Researcher: The target is an archaeal adenosylmethionine decarboxylase: MNGQHFILDAVCGTEERAKLDDEKLMQKVLSELPDVIKMNKLAAPFIVRGAEHNPGLTGVAIIETSNIVLHTFTETGKFSLDIFSVRQIDEEKVLEYMREKFNFKILRRNMFERL

The starting antibody Fv, numbered sequentially along each chain, is: VH: QVQLVQSGAEVKKPGASVKVSCKASGYTLTDYLLSWVRQAPGQGLEWMGVIIGADYTFYAQKLQGRVTMTTDTSTSTAYMELRSLRSDDTAVYYCARDDGLSFAVWGQGTTVTVSS VL: DIQMTQSPSSLSASVGDRVTITCRASEDISNYLSWYQQKPGKAPKLLIYAASKLQTGVPSRFSGSGSGTDFTLTISSLQPEDFATYYCQQSYSLDTFGQGTKLEIK

The predicted pose of the binder on its target:
Amino acid sequence: MNGQHFILDAVCGTEERAKLDDEKLMQKVLSELPDVIKMNKLAAPFIVRGAEHNPGLTGVAIIETSNIVLHTFTETGKFSLDIFSVRQIDEEKVLEYMREKFNFKILRRNMFERL
Amino acid sequence: QVQLVQSGAEVKKPGASVKVSCKASGYTLTDYLLSWVRQAPGQGLEWMGVIIGADYTFYAQKLQGRVTMTTDTSTSTAYMELRSLRSDDTAVYYCARDDGLSFAVWGQGTTVTVSS
Amino acid sequence: DIQMTQSPSSLSASVGDRVTITCRASEDISNYLSWYQQKPGKAPKLLIYAASKLQTGVPSRFSGSGSGTDFTLTISSLQPEDFATYYCQQSYSLDTFGQGTKLEIK
Repeated sequence: MNGQHFILDAVCGTEERAKLDDEKLMQKVLSELPDVIKMNKLAAPFIVRGAEHNPGLTGVAIIETSNIVLHTFTETGKFSLDIFSVRQIDEEKVLEYMREKFNFKILRRNMFERL
Repeated sequence: QVQLVQSGAEVKKPGASVKVSCKASGYTLTDYLLSWVRQAPGQGLEWMGVIIGADYTFYAQKLQGRVTMTTDTSTSTAYMELRSLRSDDTAVYYCARDDGLSFAVWGQGTTVTVSS
Repeated sequence: DIQMTQSPSSLSASVGDRVTITCRASEDISNYLSWYQQKPGKAPKLLIYAASKLQTGVPSRFSGSGSGTDFTLTISSLQPEDFATYYCQQSYSLDTFGQGTKLEIK
């Protein structure tokens, strides 16, 4: 039984850009996404603010044998979501969850087998 | 008000290139996405690609390798260049301001005719 | 790519009729659907965004409904100026348009 890696590159609508800089929202997303993919959290999400010349947030959810990474790029409205799991990832549920939090256009998405 | 004004009509031979301009006024060009859409005579609308910010581009697969979309922020102008023209590239070419959901502001269109 | 299929390809109707145009997506696009009107020689005009929200300045006889894969544009009482071609567009991922529905007034 193989794990998976889900990659989502997206751009938020113009009115949504402020959400990409909202540390509390990123905390909520990274705290809740492990439940969506049915994985146990090992720690609170770790979130850092990017350099002044590259504004945005980077957050990591550390989960049992897996991880979730979310990068936001506030000047362009883009974000990248990476989910590595040792289990199968329900892509539809992940997208449904992200659509509850953000309005966005998918630029690229891929699902790869891992391990 | 918010406006997109495109360059004038072009007549080209097969194998040539065309570069259409789209000048934005009433807003900062890079604050929105900008999409390009074309329409062949008697046909529907075909999305060609999008530029996000100054230089992030995504193109329709059919056009990958033949199209380049750029901006010049100093003149508030976007450009779409289509190379290796064929007769079936004859169309009206539109730029449209893209807020990620819909296209509320369109240029007036640029007719490009490709004929021998 | 997400394919958008409109029905019908064309229709004729009389002034005052209720007109319905449908759009089907090849996959679930939530409410990321817009409707456009295009008259000959003109750029498209946005009518409806987010499946059901009326664009500013668009007459209230236009309405949109649906979510997921099936969407409908309704004109509740057709007017002579509504003679046009109508397009749906998904913005869930990289944009695609339906093939268009030509509305002719009898």

Modeller: The structures are computed rather than measured, so every effect on binding is a prediction.

Researcher: VL Ser93, in CDR-L3, rests against target Ile106. Does p.Ser93Ala weaken or strengthen the grip?

Modeller: Neither, the predicted grip is essentially unchanged. Alanine only grazes target Lys105 and Ile106, suggesting that the hydroxyl contributes little. The starting design remains the running best.

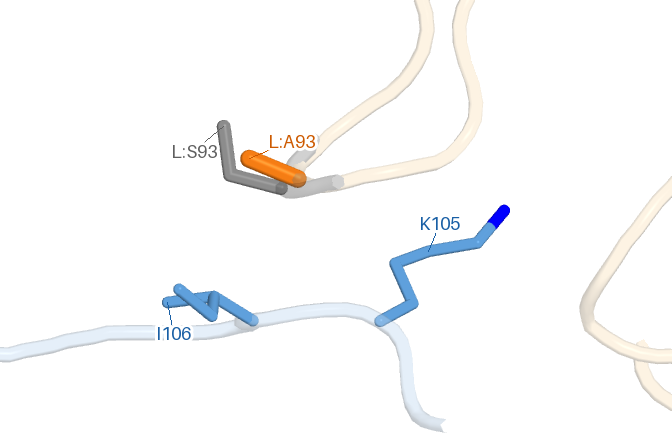
VL p.Ser93Ala beside target Lys105 and Ile106, with the old side chain gray, the new one orange and target residues blue. Each close-up shows one of several predicted models, with close polar atoms joined by dashes; the text follows the consensus of the predictions, so the two can differ.

Researcher: VL Tyr92 lies against target Arg99 and Ile106 and hydrogen-bonds to both through its backbone. Is binding preserved with p.Tyr92Asp?

Modeller: No, predicted binding is reduced, so tyrosine stays. Aspartate keeps those bonds and forms a salt bridge with Arg99, but the packing disappears, as does a bond from VL Tyr32 to the target Phe104 backbone. The charge pair apparently cannot replace the ring's broad contact.

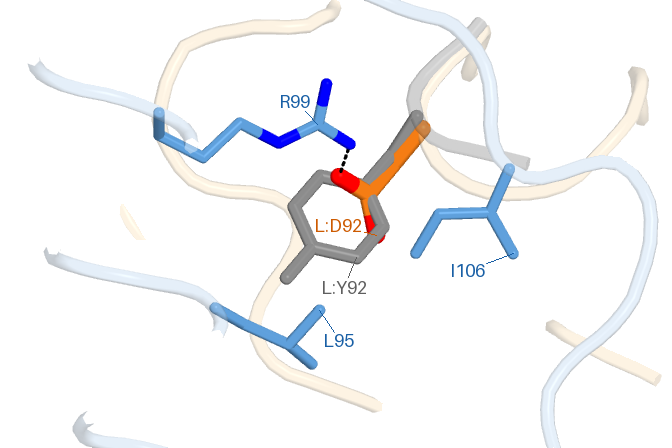
VL p.Tyr92Asp with target Leu95, Arg99 and Ile106.

Researcher: VH Ser102, in CDR-H3, makes no lasting contact with the target. Would p.Ser102Val make binding worse or better?

Modeller: Better, by prediction, and this becomes the running best. Valine makes no stable contact either. VH Asp99 gains a backbone hydrogen bond to target Thr14, while VH Ile52 loses touch with target Val11. The branched side chain may steady the loop, but the contacts do not clearly explain the gain.

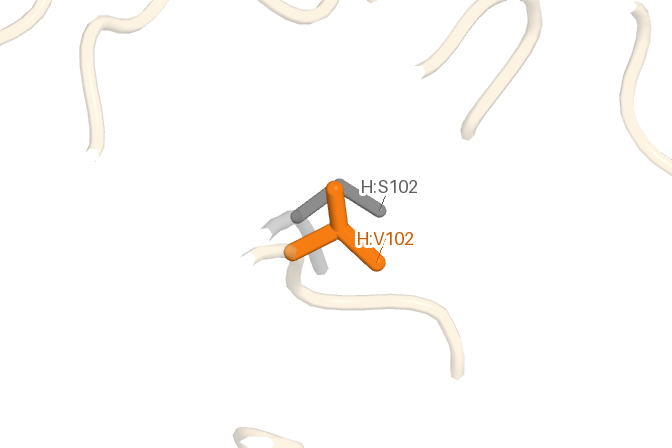
VH p.Ser102Val, with no target residue near enough to draw.

Researcher: VH Phe58, in CDR-H2, sits against target Leu107 and Arg108. Does p.Phe58Tyr leave affinity intact?

Modeller: Predicted affinity actually increases, and the substitution is carried forward. Tyrosine keeps the Leu107 contact, gives up Arg108 and hydrogen-bonds to target Lys78. VH Ile52 regains target Val11, and VH Tyr56 meets target Thr76. The hydroxyl probably adds a polar anchor while the ring still covers the leucine.

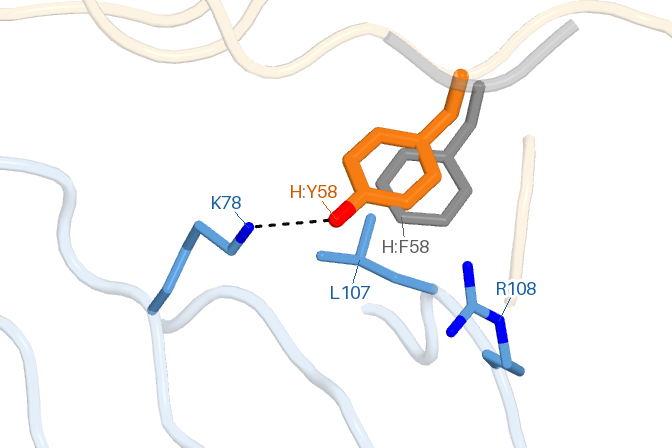
VH p.Phe58Tyr with target Lys78, Leu107 and Arg108.

Researcher: VL Asp95, in CDR-L3, forms a salt bridge with target Lys105. How would p.Asp95Arg change the interaction?

Modeller: It would be expected to weaken it greatly, so aspartate stays. The variant has no reliable bound arrangement from which to read contacts. A likely cause is that a bulky positive residue replaces the lysine's negative partner.

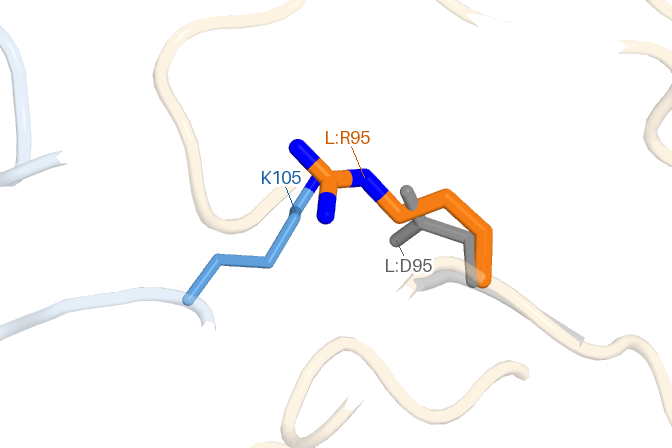
VL p.Asp95Arg near target Lys105, with the variant overlaid on the earlier design's pose.

Researcher: VH Asp98 also pairs with target Lys105. Does p.Asp98Glu loosen or tighten the grip?

Modeller: Neither, the modelled grip is about the same, and the running best stands. Glutamate keeps the salt bridge. VH Leu101 gains contact with target Phe104 and Lys105, while VH Asp99 loses its bonds to target Thr14. Charge seems to matter more here than length.

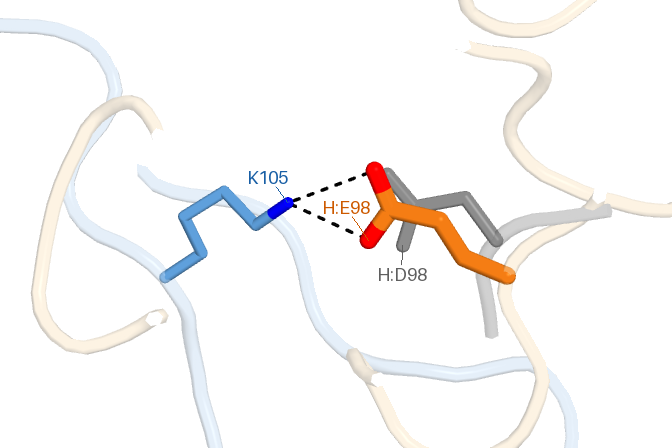
VH p.Asp98Glu with target Lys105.

Researcher: VH Tyr58 hydrogen-bonds to target Lys78 and covers Leu107. Is binding preserved with p.Tyr58His?

Modeller: No, it is predicted to fall, so tyrosine is retained. Histidine loses the Lys78 bond and only brushes Leu107. Its smaller, more polar ring probably cannot serve both partners.

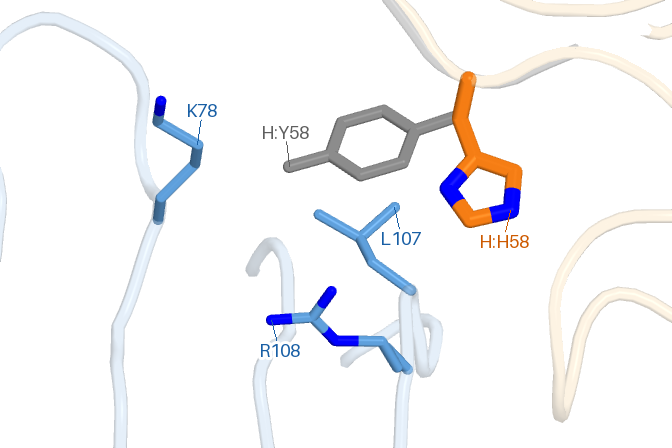
VH p.Tyr58His with target Lys78, Leu107 and Arg108.

Researcher: VH Asp99 hydrogen-bonds through its backbone to target Thr14. Would p.Asp99Glu make a worse binder or a better one?

Modeller: Worse, as modelled, and it is set aside. The Thr14 bonds survive, but VH Ile52 trades target Val11 and Lys78 for Thr76, which VH Tyr56 no longer touches. The longer side chain may shift how VH sits, despite the unchanged charge.

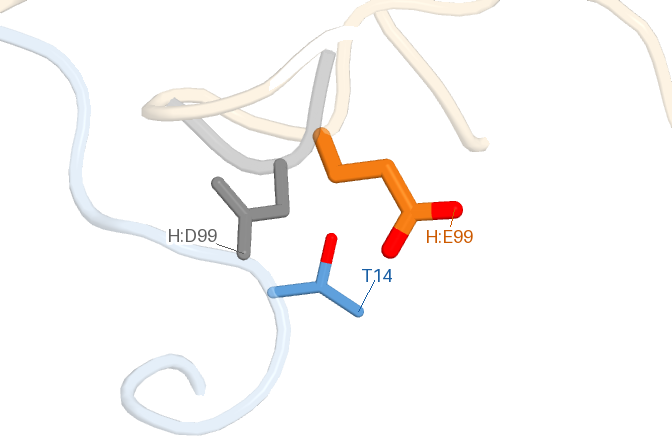
VH p.Asp99Glu with target Thr14.

Researcher: At that same contact with target Thr14, does VH p.Asp99Arg leave affinity intact?

Modeller: No, computed affinity drops sharply, and aspartate stays. Arginine keeps one backbone bond to Thr14 and forms a salt bridge with target Glu15. However, VH Ile52 leaves target Val11, and VH Tyr56 leaves target Thr76 and Lys78. Extra length again seems to disturb CDR-H2, and the reversed charge may add to the cost.

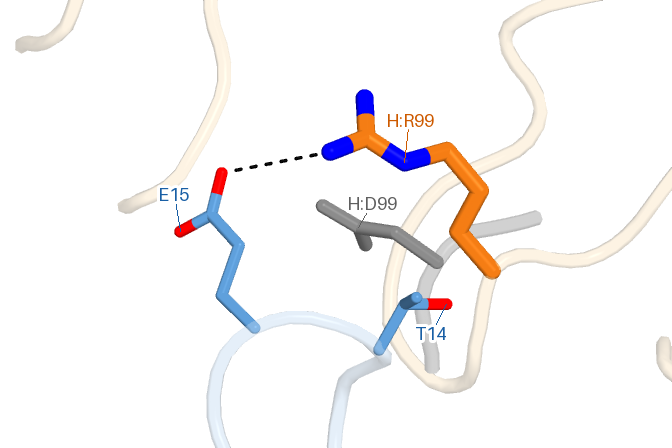
VH p.Asp99Arg with target Thr14 and Glu15.

Researcher: VH Leu33, in CDR-H1, touches target Val11, and VL Ser93 touches target Ile106. How would VH p.Leu33Trp together with VL p.Ser93Asp change the interaction?

Modeller: The prediction is a much weaker interaction, and neither is kept. No dependable binding pose emerges. Tryptophan might crowd Val11, or aspartate might put a charge against nonpolar Ile106, but this design cannot separate their effects.

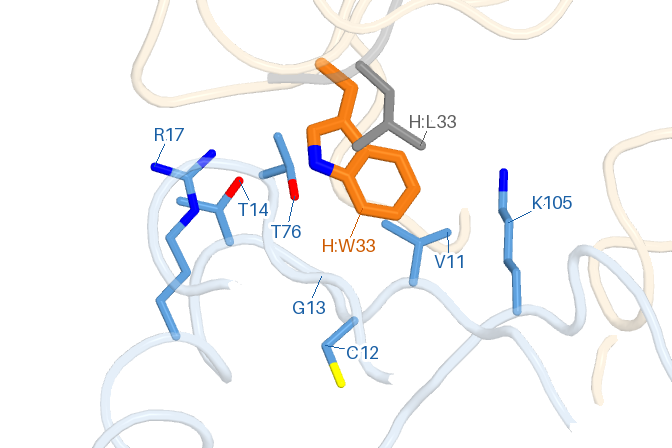
VH p.Leu33Trp with target residues including Val11, Thr14, Thr76 and Lys105.

Researcher: In the running best, VL Tyr92 still lies against target Arg99 and Ile106. Is binding preserved with p.Tyr92Asp on this background?

Modeller: No, predicted binding is greatly reduced, and the design is dropped. Aspartate again keeps the backbone bonds and pairs with Arg99, so lost ring packing is the likely cause. The contacts do not explain why the penalty is larger here.

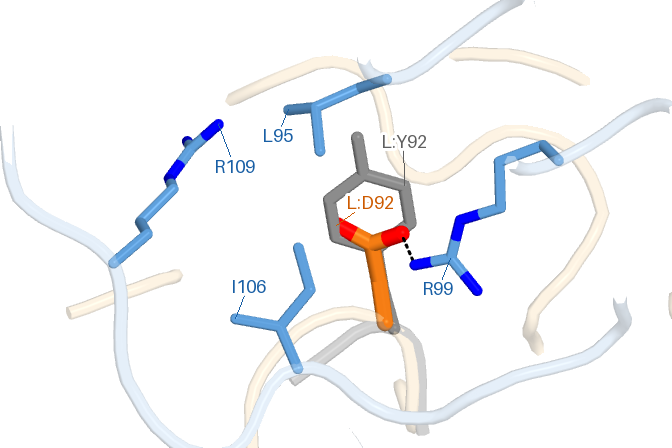
VL p.Tyr92Asp with target Leu95, Arg99, Ile106 and Arg109.

Researcher: Would an uncharged replacement for that ring, VL p.Tyr92Gln, make binding worse or better?

Modeller: Far worse in the prediction, so tyrosine remains. Glutamine keeps the backbone bonds and leans on target Arg99, but neither it nor VL Ser93 packs against target Ile106. Together with aspartate, this suggests that covering the hydrophobic isoleucine matters.

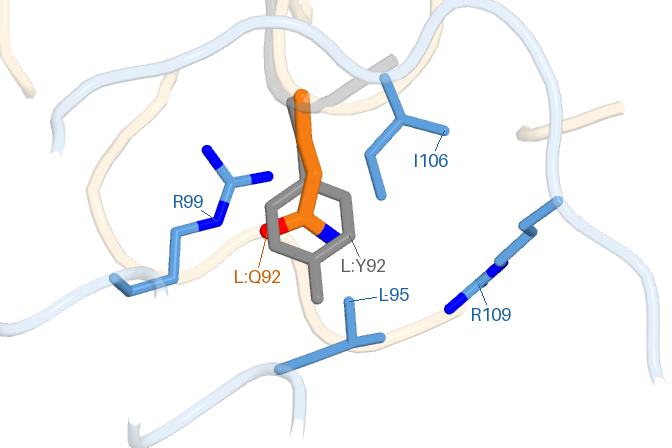
VL p.Tyr92Gln with target Leu95, Arg99, Ile106 and Arg109.

Researcher: VL Tyr32, in CDR-L1, hydrogen-bonds to target Arg99 and Asn103 and, like VL Tyr92, rests on Arg99. Does combining VL p.Tyr32Thr and p.Tyr92Gln leave affinity intact?

Modeller: No, modelled affinity falls steeply, and both tyrosines stay. Threonine scarcely reaches Arg99, while glutamine adds a hydrogen bond to it but still leaves target Ile106 without the ring's packing. Since p.Tyr92Gln alone is already very costly, the threonine's share is unclear.

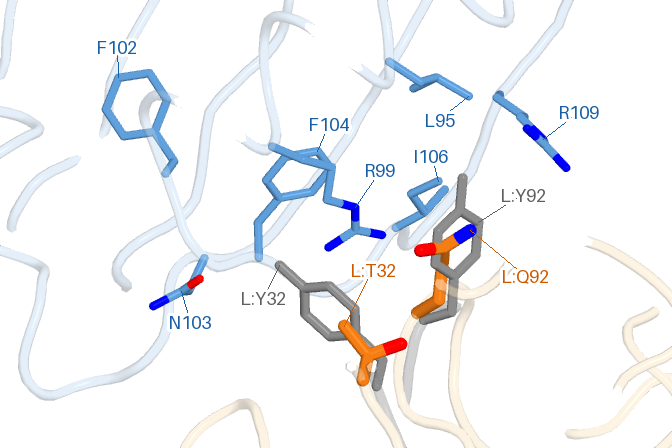
VL p.Tyr32Thr and p.Tyr92Gln with target residues including Arg99, Asn103 and Ile106.

Researcher: VH Gly100, in CDR-H3, just grazes target Lys105, and VL Ser93 rests against target Ile106. How would VH p.Gly100Ala with VL p.Ser93Ala change the interaction?

Modeller: They would be expected to strengthen it, and both enter the running best. VH Ala100 nestles against target Val11 and Cys12, and its backbone bonds to Lys105. VH Asp99 now touches target Gly13 and bonds to Thr14 through its side chain instead of its backbone. VL Ala93 makes only glancing contact. Because p.Ser93Ala alone is about neutral in the starting design, the gain probably comes from VH Ala100, whose methyl may fill a small gap.

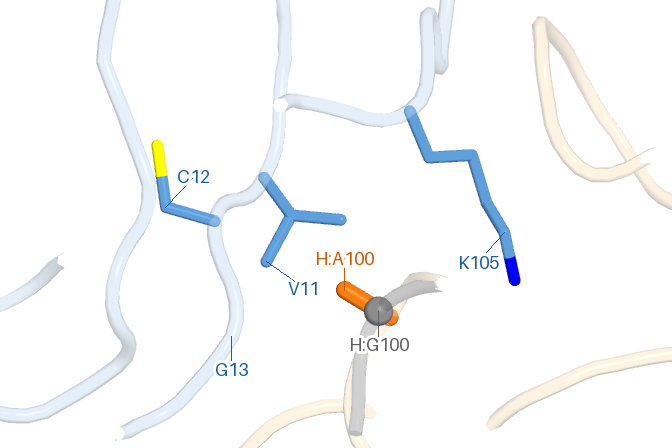
VH p.Gly100Ala with target Val11, Cys12, Gly13 and Lys105.

Researcher: With VH Ala100 against target Val11 and Cys12 and bonded to Lys105, does p.Ala100His weaken or strengthen the grip?

Modeller: It weakens the predicted grip, so alanine stays. Histidine gives up those contacts to touch and hydrogen-bond with target Glu15, and VH Asp99 loses its Gly13 contact and Thr14 bonds on the target. The ring is probably too large for the methyl's niche.

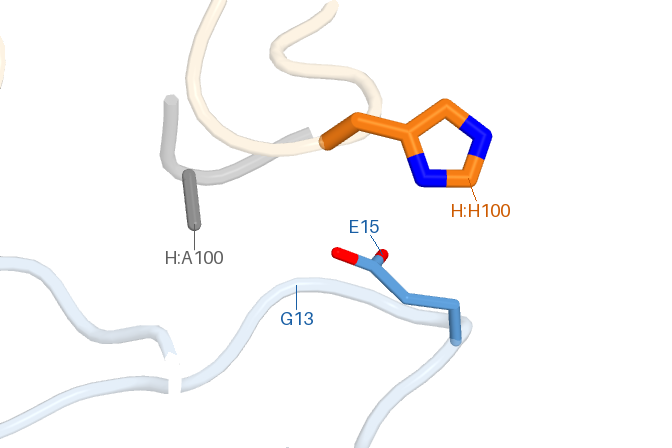
VH p.Ala100His with target Gly13 and Glu15, with the old binder overlaid on the new pose.

Researcher: Which design is best overall?

Modeller: The one carrying VH p.Phe58Tyr, p.Gly100Ala and p.Ser102Val with VL p.Ser93Ala. It has a confidently modelled interface and is predicted to bind far better than the start: VH: QVQLVQSGAEVKKPGASVKVSCKASGYTLTDYLLSWVRQAPGQGLEWMGVIIGADYTYYAQKLQGRVTMTTDTSTSTAYMELRSLRSDDTAVYYCARDDALVFAVWGQGTTVTVSS VL: DIQMTQSPSSLSASVGDRVTITCRASEDISNYLSWYQQKPGKAPKLLIYAASKLQTGVPSRFSGSGSGTDFTLTISSLQPEDFATYYCQQSYALDTFGQGTKLEIK

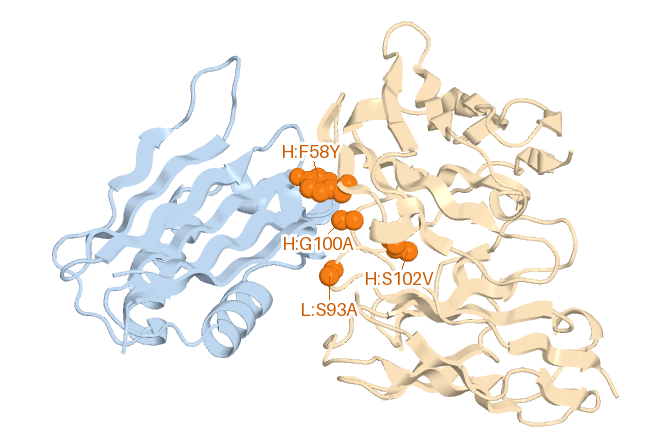
The whole final complex, with the target pale blue, the binder pale orange and side chains that differ from the start as orange spheres.

Researcher: What does this target want from a binder?

Modeller: Along the target strand from Lys105 to Arg109, the predictions favor acidic partners for Lys105, with aspartate at VL 95 and either acid at VH 98. They also favor tyrosine at VL 92, spanning target Ile106 and the helical Arg99. The backbones of VL Tyr92 and Leu94 bond to Ile106, and VH 58 does best as tyrosine, covering target Leu107 while reaching Lys78.

Near target Val11 to Thr14, the predictions favor compact residues, namely aspartate at VH 99 and alanine at VH 100, with valine at VH 102 apparently helping indirectly. They disfavor longer side chains at VH 99, histidine at VH 58 or 100, arginine at VL 95, and trading the VL 92 ring for a smaller polar group. In these models, a new salt bridge does not make up for lost packing.